The starting design was a 68-residue minibinder that lay with its first and third helices against a mostly helical face of the target, a DUF2203 domain-containing protein from Rubripirellula. All structures and outcomes described here came from a model's predictions, and none from experiment.

Target sequence: MVRAINQTHDSNDGNPLQSISYTPARATKTLPLVRRIVRDLARLSASVATQKEQLRAIDALPETFNGQAYLDEVSDMRDSLAQDVNQLKSYQDELASFGVEAHEPFDGSVDFPAQLNRRPVFLCWLPDDDRVEYWHELGQTSRDRKKWDATTVGC

Starting binder: SRVKEAIEVFEESLFPGFPEEYEAFAARLDRAEDEGSLEELLRLLLKEWRRRRRGDRSAADRARRRAR

Co-folded model of the target and the binder:
């Protein structure tokens, strides 16, 4: 029951995402909540990708198969995909409510807006990390991340 | 072949990591010589998809029972 803790602290001006700036320590404190959301996001993202592949394969079939009387299952598949896509967006919105971003397609990582010497960057976390200790430039991904270490002394 | 491709997508996604079952199913798929047989196989996989979506974990158990 830790949802919304950061929301009440982050509502201030007309653009709360620009006013949120994390340090490694602040970001690390969010991990009990972020881990749970990311676990659900990862499972659902994989399921959505699978459902899209399944429906693509069905859509490639000849019209004689496609859905006359015997494909209630296909209608259920389309409904399932729509529901899961909405739920995926809901998880992304929950992360965004305290400034955390997930990539589309989801690559397993989340980004926390931060500053390095007054320059905007992202702190970057993957589930195998015990703490938030990595960063990358805007426009980069988790593949490019670097350790947040003594080079950040001026922060 | 289009029906075969769909069968392979569903089989791989429903039964990942079970090479023995995949090989046996692939052999059965290769022996199916008419479109009616292929469509029946696909309908069975769609029913299994629906059962699994409803939270029924017996899809994995049926695959294990047929493999064992």
């Amino acid at each position: 029951m830790v949802r919304a803790i950061n929301q009440t602290h982050d509502s201030n001006d007309g653009n709360p995402l620009q006013s949120i700036s994390y340090t490694p320590a602040r970001a690390t404190k969010t991990l009990p909540l972020v881990r749970r959301i990311v676990r659900d996001l990862a499972r659902l993202s994989a399921s959505v990708a699978t459902q899209k592949e399944q429906l693509r394969a069905i859509d490639a079939l000849p019209e004689t198969f496609n859905g006359q009387a015997y494909l209630d299952e296909v209608s259920d598949m389309r409904d399932s995909l729509a529901q899961d896509v909405n739920q995926l967006k809901s998880y992304q919105d929950e992360l965004a409510s305290f400034g955390v971003e997930a990539h589309e397609p989801f690559d397993g990582s989340v980004d926390f807006p931060a500053q390095l010497n007054r320059r905007p960057v992202f702190l970057c976390w993957l589930p195998d990390d015990d703490r938030v200790e990595y960063w990358h430039e805007l426009g980069q991904t988790s593949r490019d991340r670097k350790k947040w270490d003594a080079t950040t002394v001026g922060c | 072949s289009r029906v075969k491709e769909a069968i392979e997508v569903f089989e791989e996604s429903l039964f990942p990591g079970f090479p023995e079952e995949y090989e046996a199913f692939a052999a059965r798929l290769d022996r199916a010589e008419d479109e009616g047989s292929l469509e029946e196989l696909l309908r069975l996989l769609l029913k299994e998809w629906r059962r699994r979506r409803r939270g029924d974990r017996s899809a994995a158990d049926r695959a294990r029972r047929r493999a064992r």

From the binder's first helix, V3 rested on target L61, F10 lay against target Q54, I58 and M77, and S13 hydrogen-bonded to target Q54. The third helix ran from target F65, in a loop, past target Y70 to the acidic E73, D76 and D84. Each step altered the running best, initially this design, and was compared with it. Below, residues belong to the binder unless marked as the target's.

Step 1 was R2Y+L46E. R2 had grazed target A60, L61 and P62, while L46 leaned on target E73. The variant ranked far worse. The model could not place it with confidence, perhaps because the new glutamate brought negative charge up against target E73.

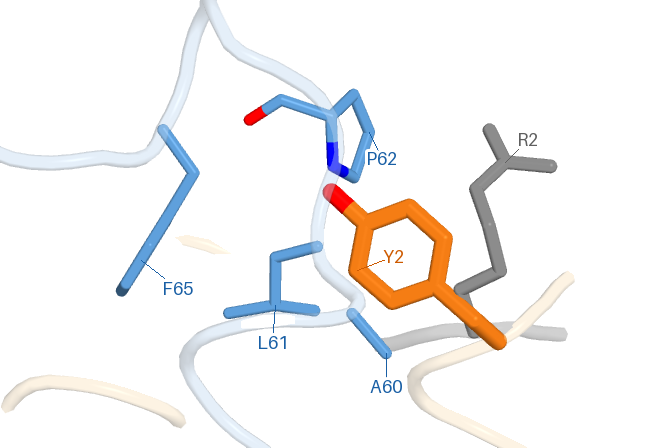
R2Y overlaid on the earlier pose near target A60, L61, P62 and F65, with the old side chain gray, the new one orange and target residues blue. In every panel, a dashed line is a polar contact in that particular model; the text goes by what most predictions agree on, which may be fewer bonds.

In step 2, V3S+F10T replaced the valine on target L61 and the ring on target Q54, I58 and M77. By the model, binding became far less likely. No reliable pose emerged, and small hydroxyl side chains probably covered these largely nonpolar patches poorly.

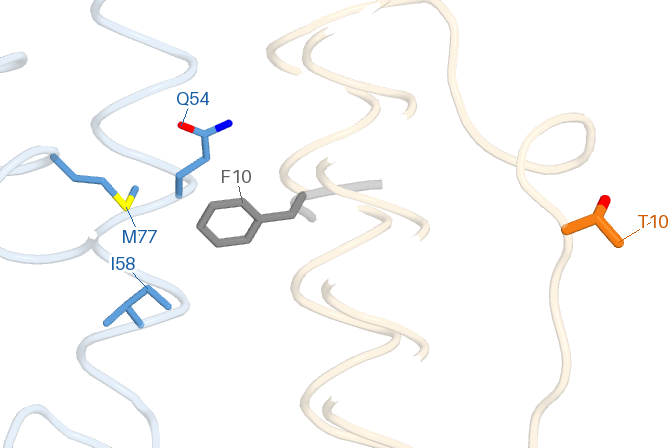
F10T overlaid on the earlier pose, with target Q54, I58 and M77.

Step 3, F10L+E35L+E39Q, changed that same ring, a glutamate with no lasting contact, and E39, which lay on target F65. It ranked better and became the running best. L10 kept only target Q54, but L35, Q39 and V3 all now met target F65. Surrounding that aromatic ring with uncharged side chains plausibly helped, although no single substitution could be credited.

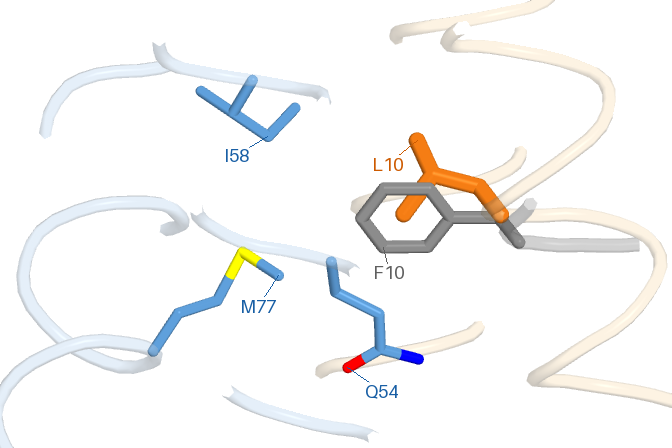
F10L beside target Q54, I58 and M77.

Step 4 introduced L35A+L46Y+R50K. L35 had touched target F65, L46 had touched target Y70 and E73, and R50 had formed salt bridges with target E73 and D76. The result ranked worse. Y46 reached further, hydrogen-bonding to target N66, but A35 hardly met target F65 and K50 only brushed target D76. The lost packing and ion pairs may have outweighed the tyrosine's gains.

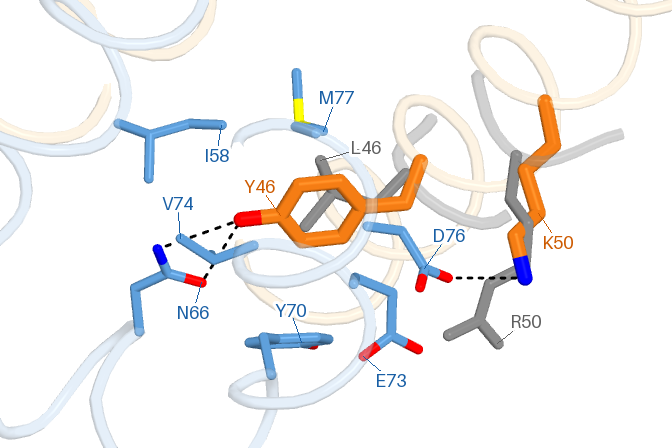
L46Y and R50K among target I58, N66, Y70, E73, D76 and M77.

K47R+R52V, step 5, altered a lysine that skimmed target E73 and an arginine with no steady partner. The model judged this binder less likely to bind. Neither new residue held a contact, so the interface offered little explanation.

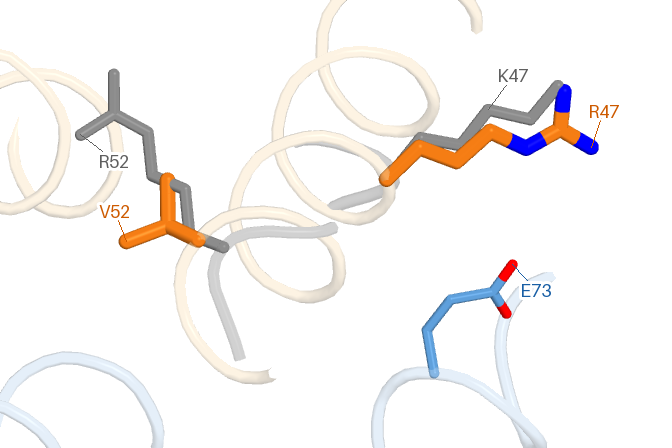
K47R and R52V, shown with target E73.

Step 6 combined Q39N+L42R+R43F. Q39 and L42 had shared target F65, L42 also met target Y70, and R43 just reached target A69. The ranking was far worse, and the pose was uncertain. One likely cost was placing a charged arginine where leucine had sat against two aromatic rings.

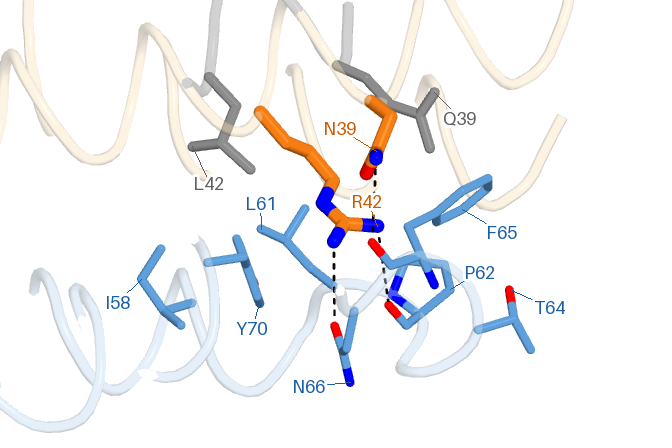
L42R and Q39N near target L61, F65, N66 and Y70.

In step 7, L35E+L38F+R50Y replaced two leucines on target F65 and the arginine paired with target E73 and D76. This design was far less likely to bind, by the model, and had no dependable pose. Glutamate presumably suited the ring poorly, and tyrosine could not supply arginine's charge.

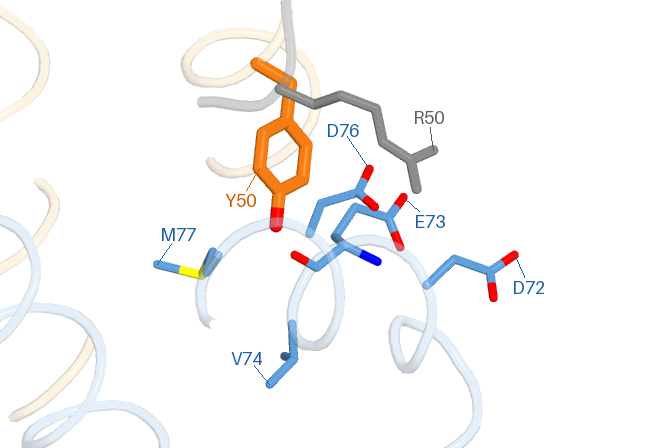
R50Y overlaid on the earlier pose, with target D72, E73 and D76.

Step 8, L10A+L35Y+R50Q, changed the residues on target Q54, on target F65 and on the acidic pair, respectively. It ranked far worse, with no convincing placement. Glutamine cannot form salt bridges and alanine offers little packing, so either loss could have mattered.

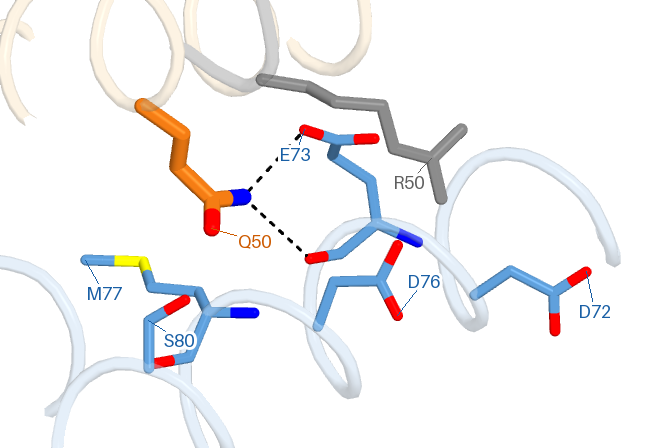
R50Q near target D72, E73 and D76.

Step 9 was L14M+Q39K+R53H. L14 had lightly touched target Q54, Q39 sat on target F65, and R53 had a hydrogen bond to target S80 and a salt bridge to target D84. Predicted binding became far less likely, and the model settled on no firm pose. Histidine, shorter and mostly neutral, may have failed to replace R53's links.

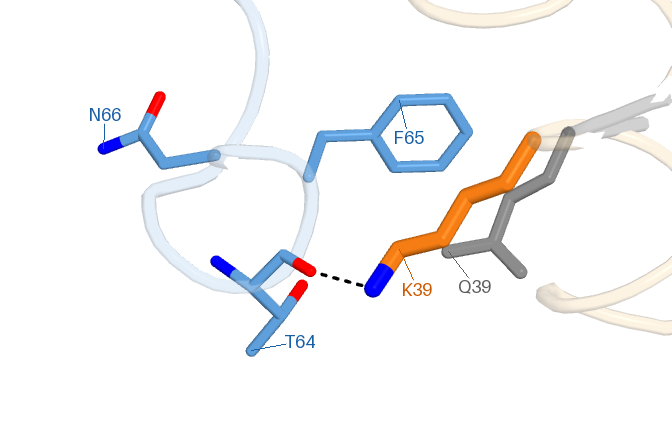
Q39K beside target T64, F65 and N66.

For step 10, L10N+Q39M+L46W altered the contacts with target Q54, with target F65, and with target Y70 and E73. The variant ranked far worse. W46 lay against target I58, Y70 and M77, but the binder shifted, and V3 and A6 left target L61. The bulky indole or the polar N10 may have unseated the first helix.

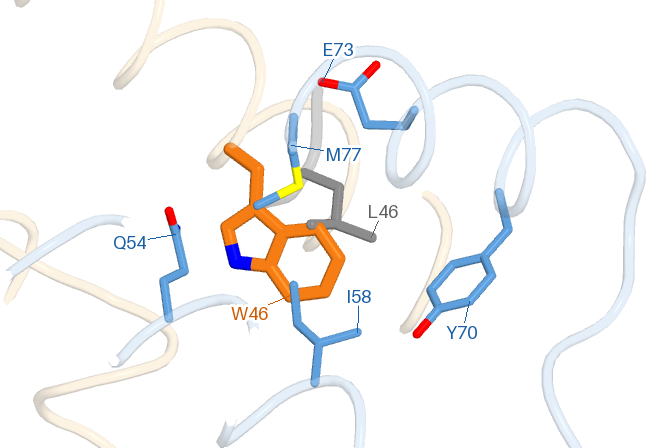
L46W among target Q54, I58, Y70, E73 and M77.

Step 11, S13A+W49G, replaced both residues that hydrogen-bonded to target Q54; W49 had also covered target D76, M77 and S80. The model found binding far less likely. A13 still touched target Q54, but G49 held nothing, and R53 lost target S80 and D84. Trading a broad ring for helix-weakening glycine probably loosened this end of the interface.

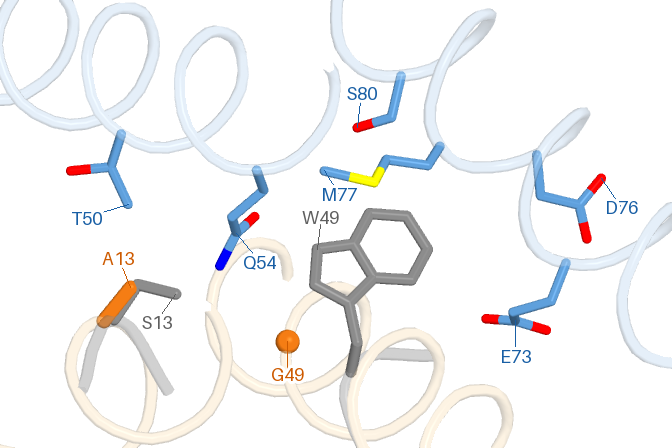
W49G and S13A with target Q54, D76, M77 and S80.

In step 12, S13D+L35K+L42T changed the serine bonded to target Q54 and two leucines on target F65. A far worse ranking followed, without a trustworthy pose. Lysine and threonine likely stripped hydrophobic cover from the ring, though the aspartate could also have contributed.

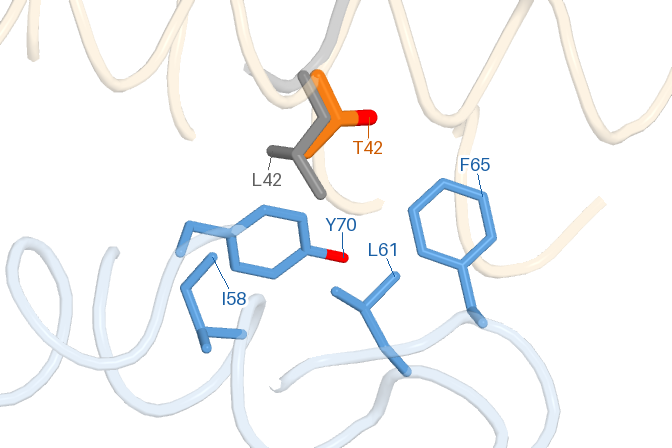
L42T overlaid on the earlier pose, with target I58, L61, F65 and Y70.

Step 13, L38Y+L46F, put rings in place of one leucine on target F65 and another on target Y70 and E73. It ranked worse. Y38 kept its partner and F46 added target I58 and M77, so the contacts did not explain the drop. As with Y46 and W46, a larger residue at 46 reached new partners in a design that fared worse.

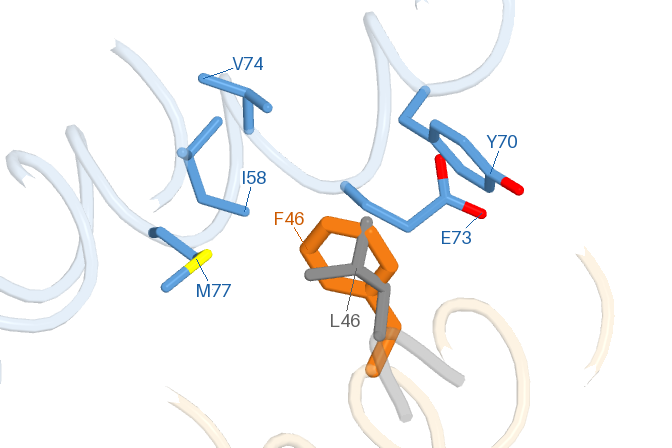
L46F among target I58, Y70, E73 and M77.

V3F+Q39I+W49T made up step 14. V3 had met target L61, P62 and F65, Q39 also met target F65, and W49 spanned target Q54 to S80. Binding was far less likely in the model, which gave no assured pose. Threonine could hardly match tryptophan's reach, and phenylalanine may have crowded the target's loop.

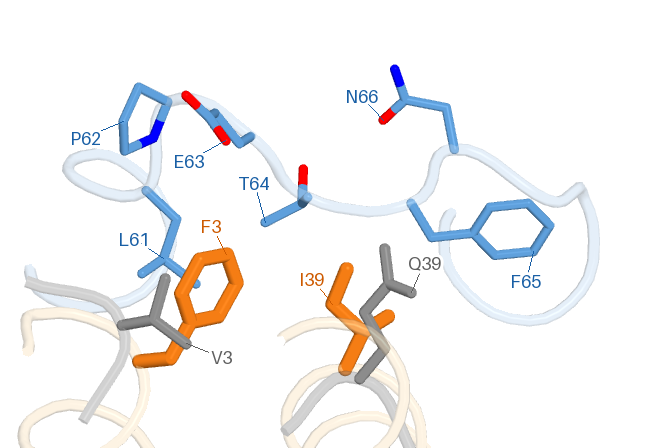
V3F and Q39I near target L61, P62, F65 and N66.

Step 15, R2P+V3I, changed the arginine grazing target A60 and the valine against the loop. The ranking stayed about level, and the running best was retained. P2 met target P62 and I3 kept target L61 and F65, while L38 slipped off that ring. These small exchanges may have cancelled out.

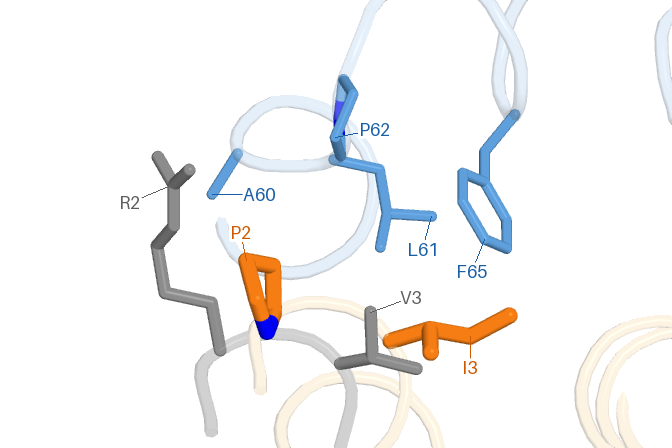
V3I and R2P beside target A60, L61, P62 and F65.

In step 16, R2W+A6W replaced the same arginine and an alanine nestled against target A57 and L61. The design ranked far worse and could not be positioned reliably. There was probably too little room for tryptophan where a methyl group had sat.

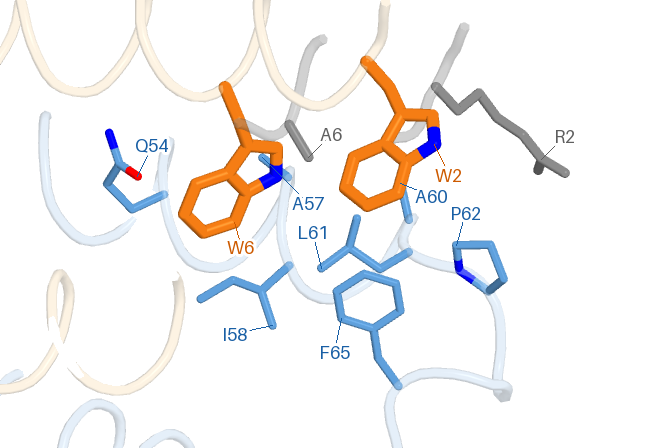
A6W and R2W near target A57, A60, L61 and P62.

Step 17 was S13A+R43V, at the serine bonded to target Q54 and the arginine that just reached target A69. By the model, this binder was far more likely to bind, and it became the running best. A13 hydrogen-bonded to target Q54 through its backbone, V43 settled on target A69 and Y70, and Q39 gained a hydrogen bond to the backbone of target N66. Compact nonpolar side chains may have let the helices seat more closely. Neither substitution was tested alone, but the result pointed to W49G as the main trouble in step 11.

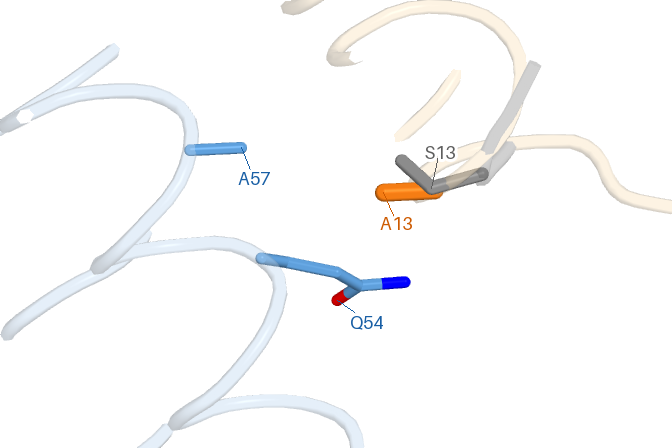
S13A with target Q54 and A57, the old binder overlaid on the new pose.

Step 18, K47R+A63P, changed a lysine now resting on target E73 and an alanine with no steady contact. Its ranking was essentially unchanged, so it was not carried forward. R47 formed a salt bridge with target E73, which perhaps added little because R50 already paired with that residue.

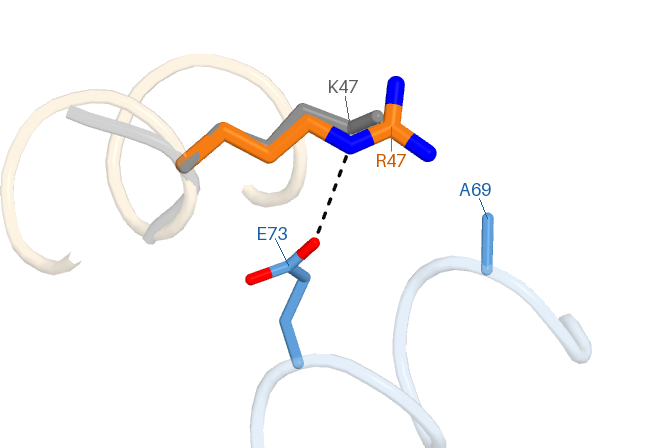
K47R near target A69 and E73.

Step 19, V3I+L38M, altered two residues on target F65, with V3 also touching target P62. The model rated binding about as likely as before, and the running best stayed. Both new residues kept those partners and I7 joined them on target F65, suggesting that similar aliphatic side chains were interchangeable here.

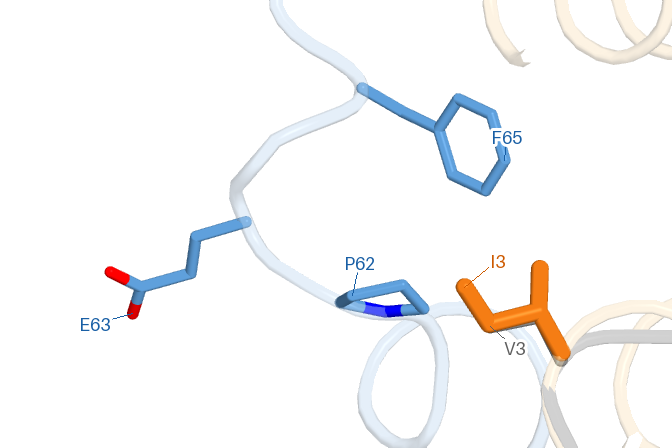
V3I beside target P62, E63 and F65.

The best design overall came from step 17 and carried F10L+S13A+E35L+E39Q+R43V. It ranked far better than the start and had a confidently predicted interface.

Final binder: SRVKEAIEVLEEALFPGFPEEYEAFAARLDRAEDLGSLQELLVLLLKEWRRRRRGDRSAADRARRRAR

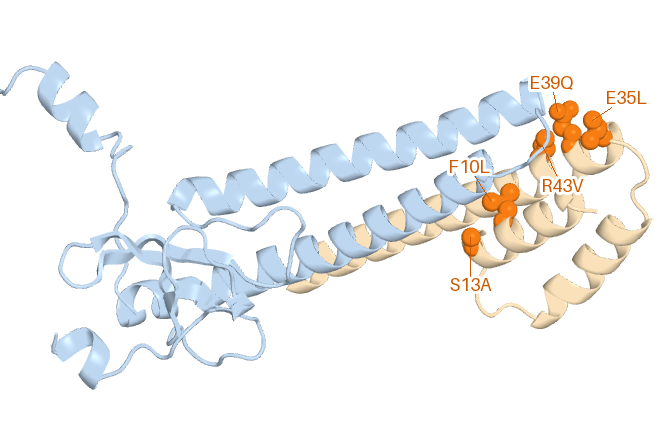
The final complex, with the target pale blue, the binder pale orange and the side chains that differ from the start as orange spheres.

Because substitutions always came in groups, the lessons for single positions remain inferences. The predictions favored a cluster of medium-sized aliphatic residues around target F65 and Y70: valine or isoleucine at 3, leucine at 35, 42 and 46, leucine or methionine at 38, and valine at 43. Among them sat Q39, a neutral polar residue bonding to the backbone of target N66 and G67. Near target Q54, A57 and I58, they favored leucine at 10 and alanine at 13, with position 6 kept small.

At the other end, the model preferred W49 across target Q54 and M77, R50 paired with target E73 and D76, and R53 reaching target S80 and D84. Designs ranked worse when they put new charges into the aliphatic cluster, placed aromatic rings at 3, 6, 35, 38 or 46, or gave up that tryptophan or either arginine.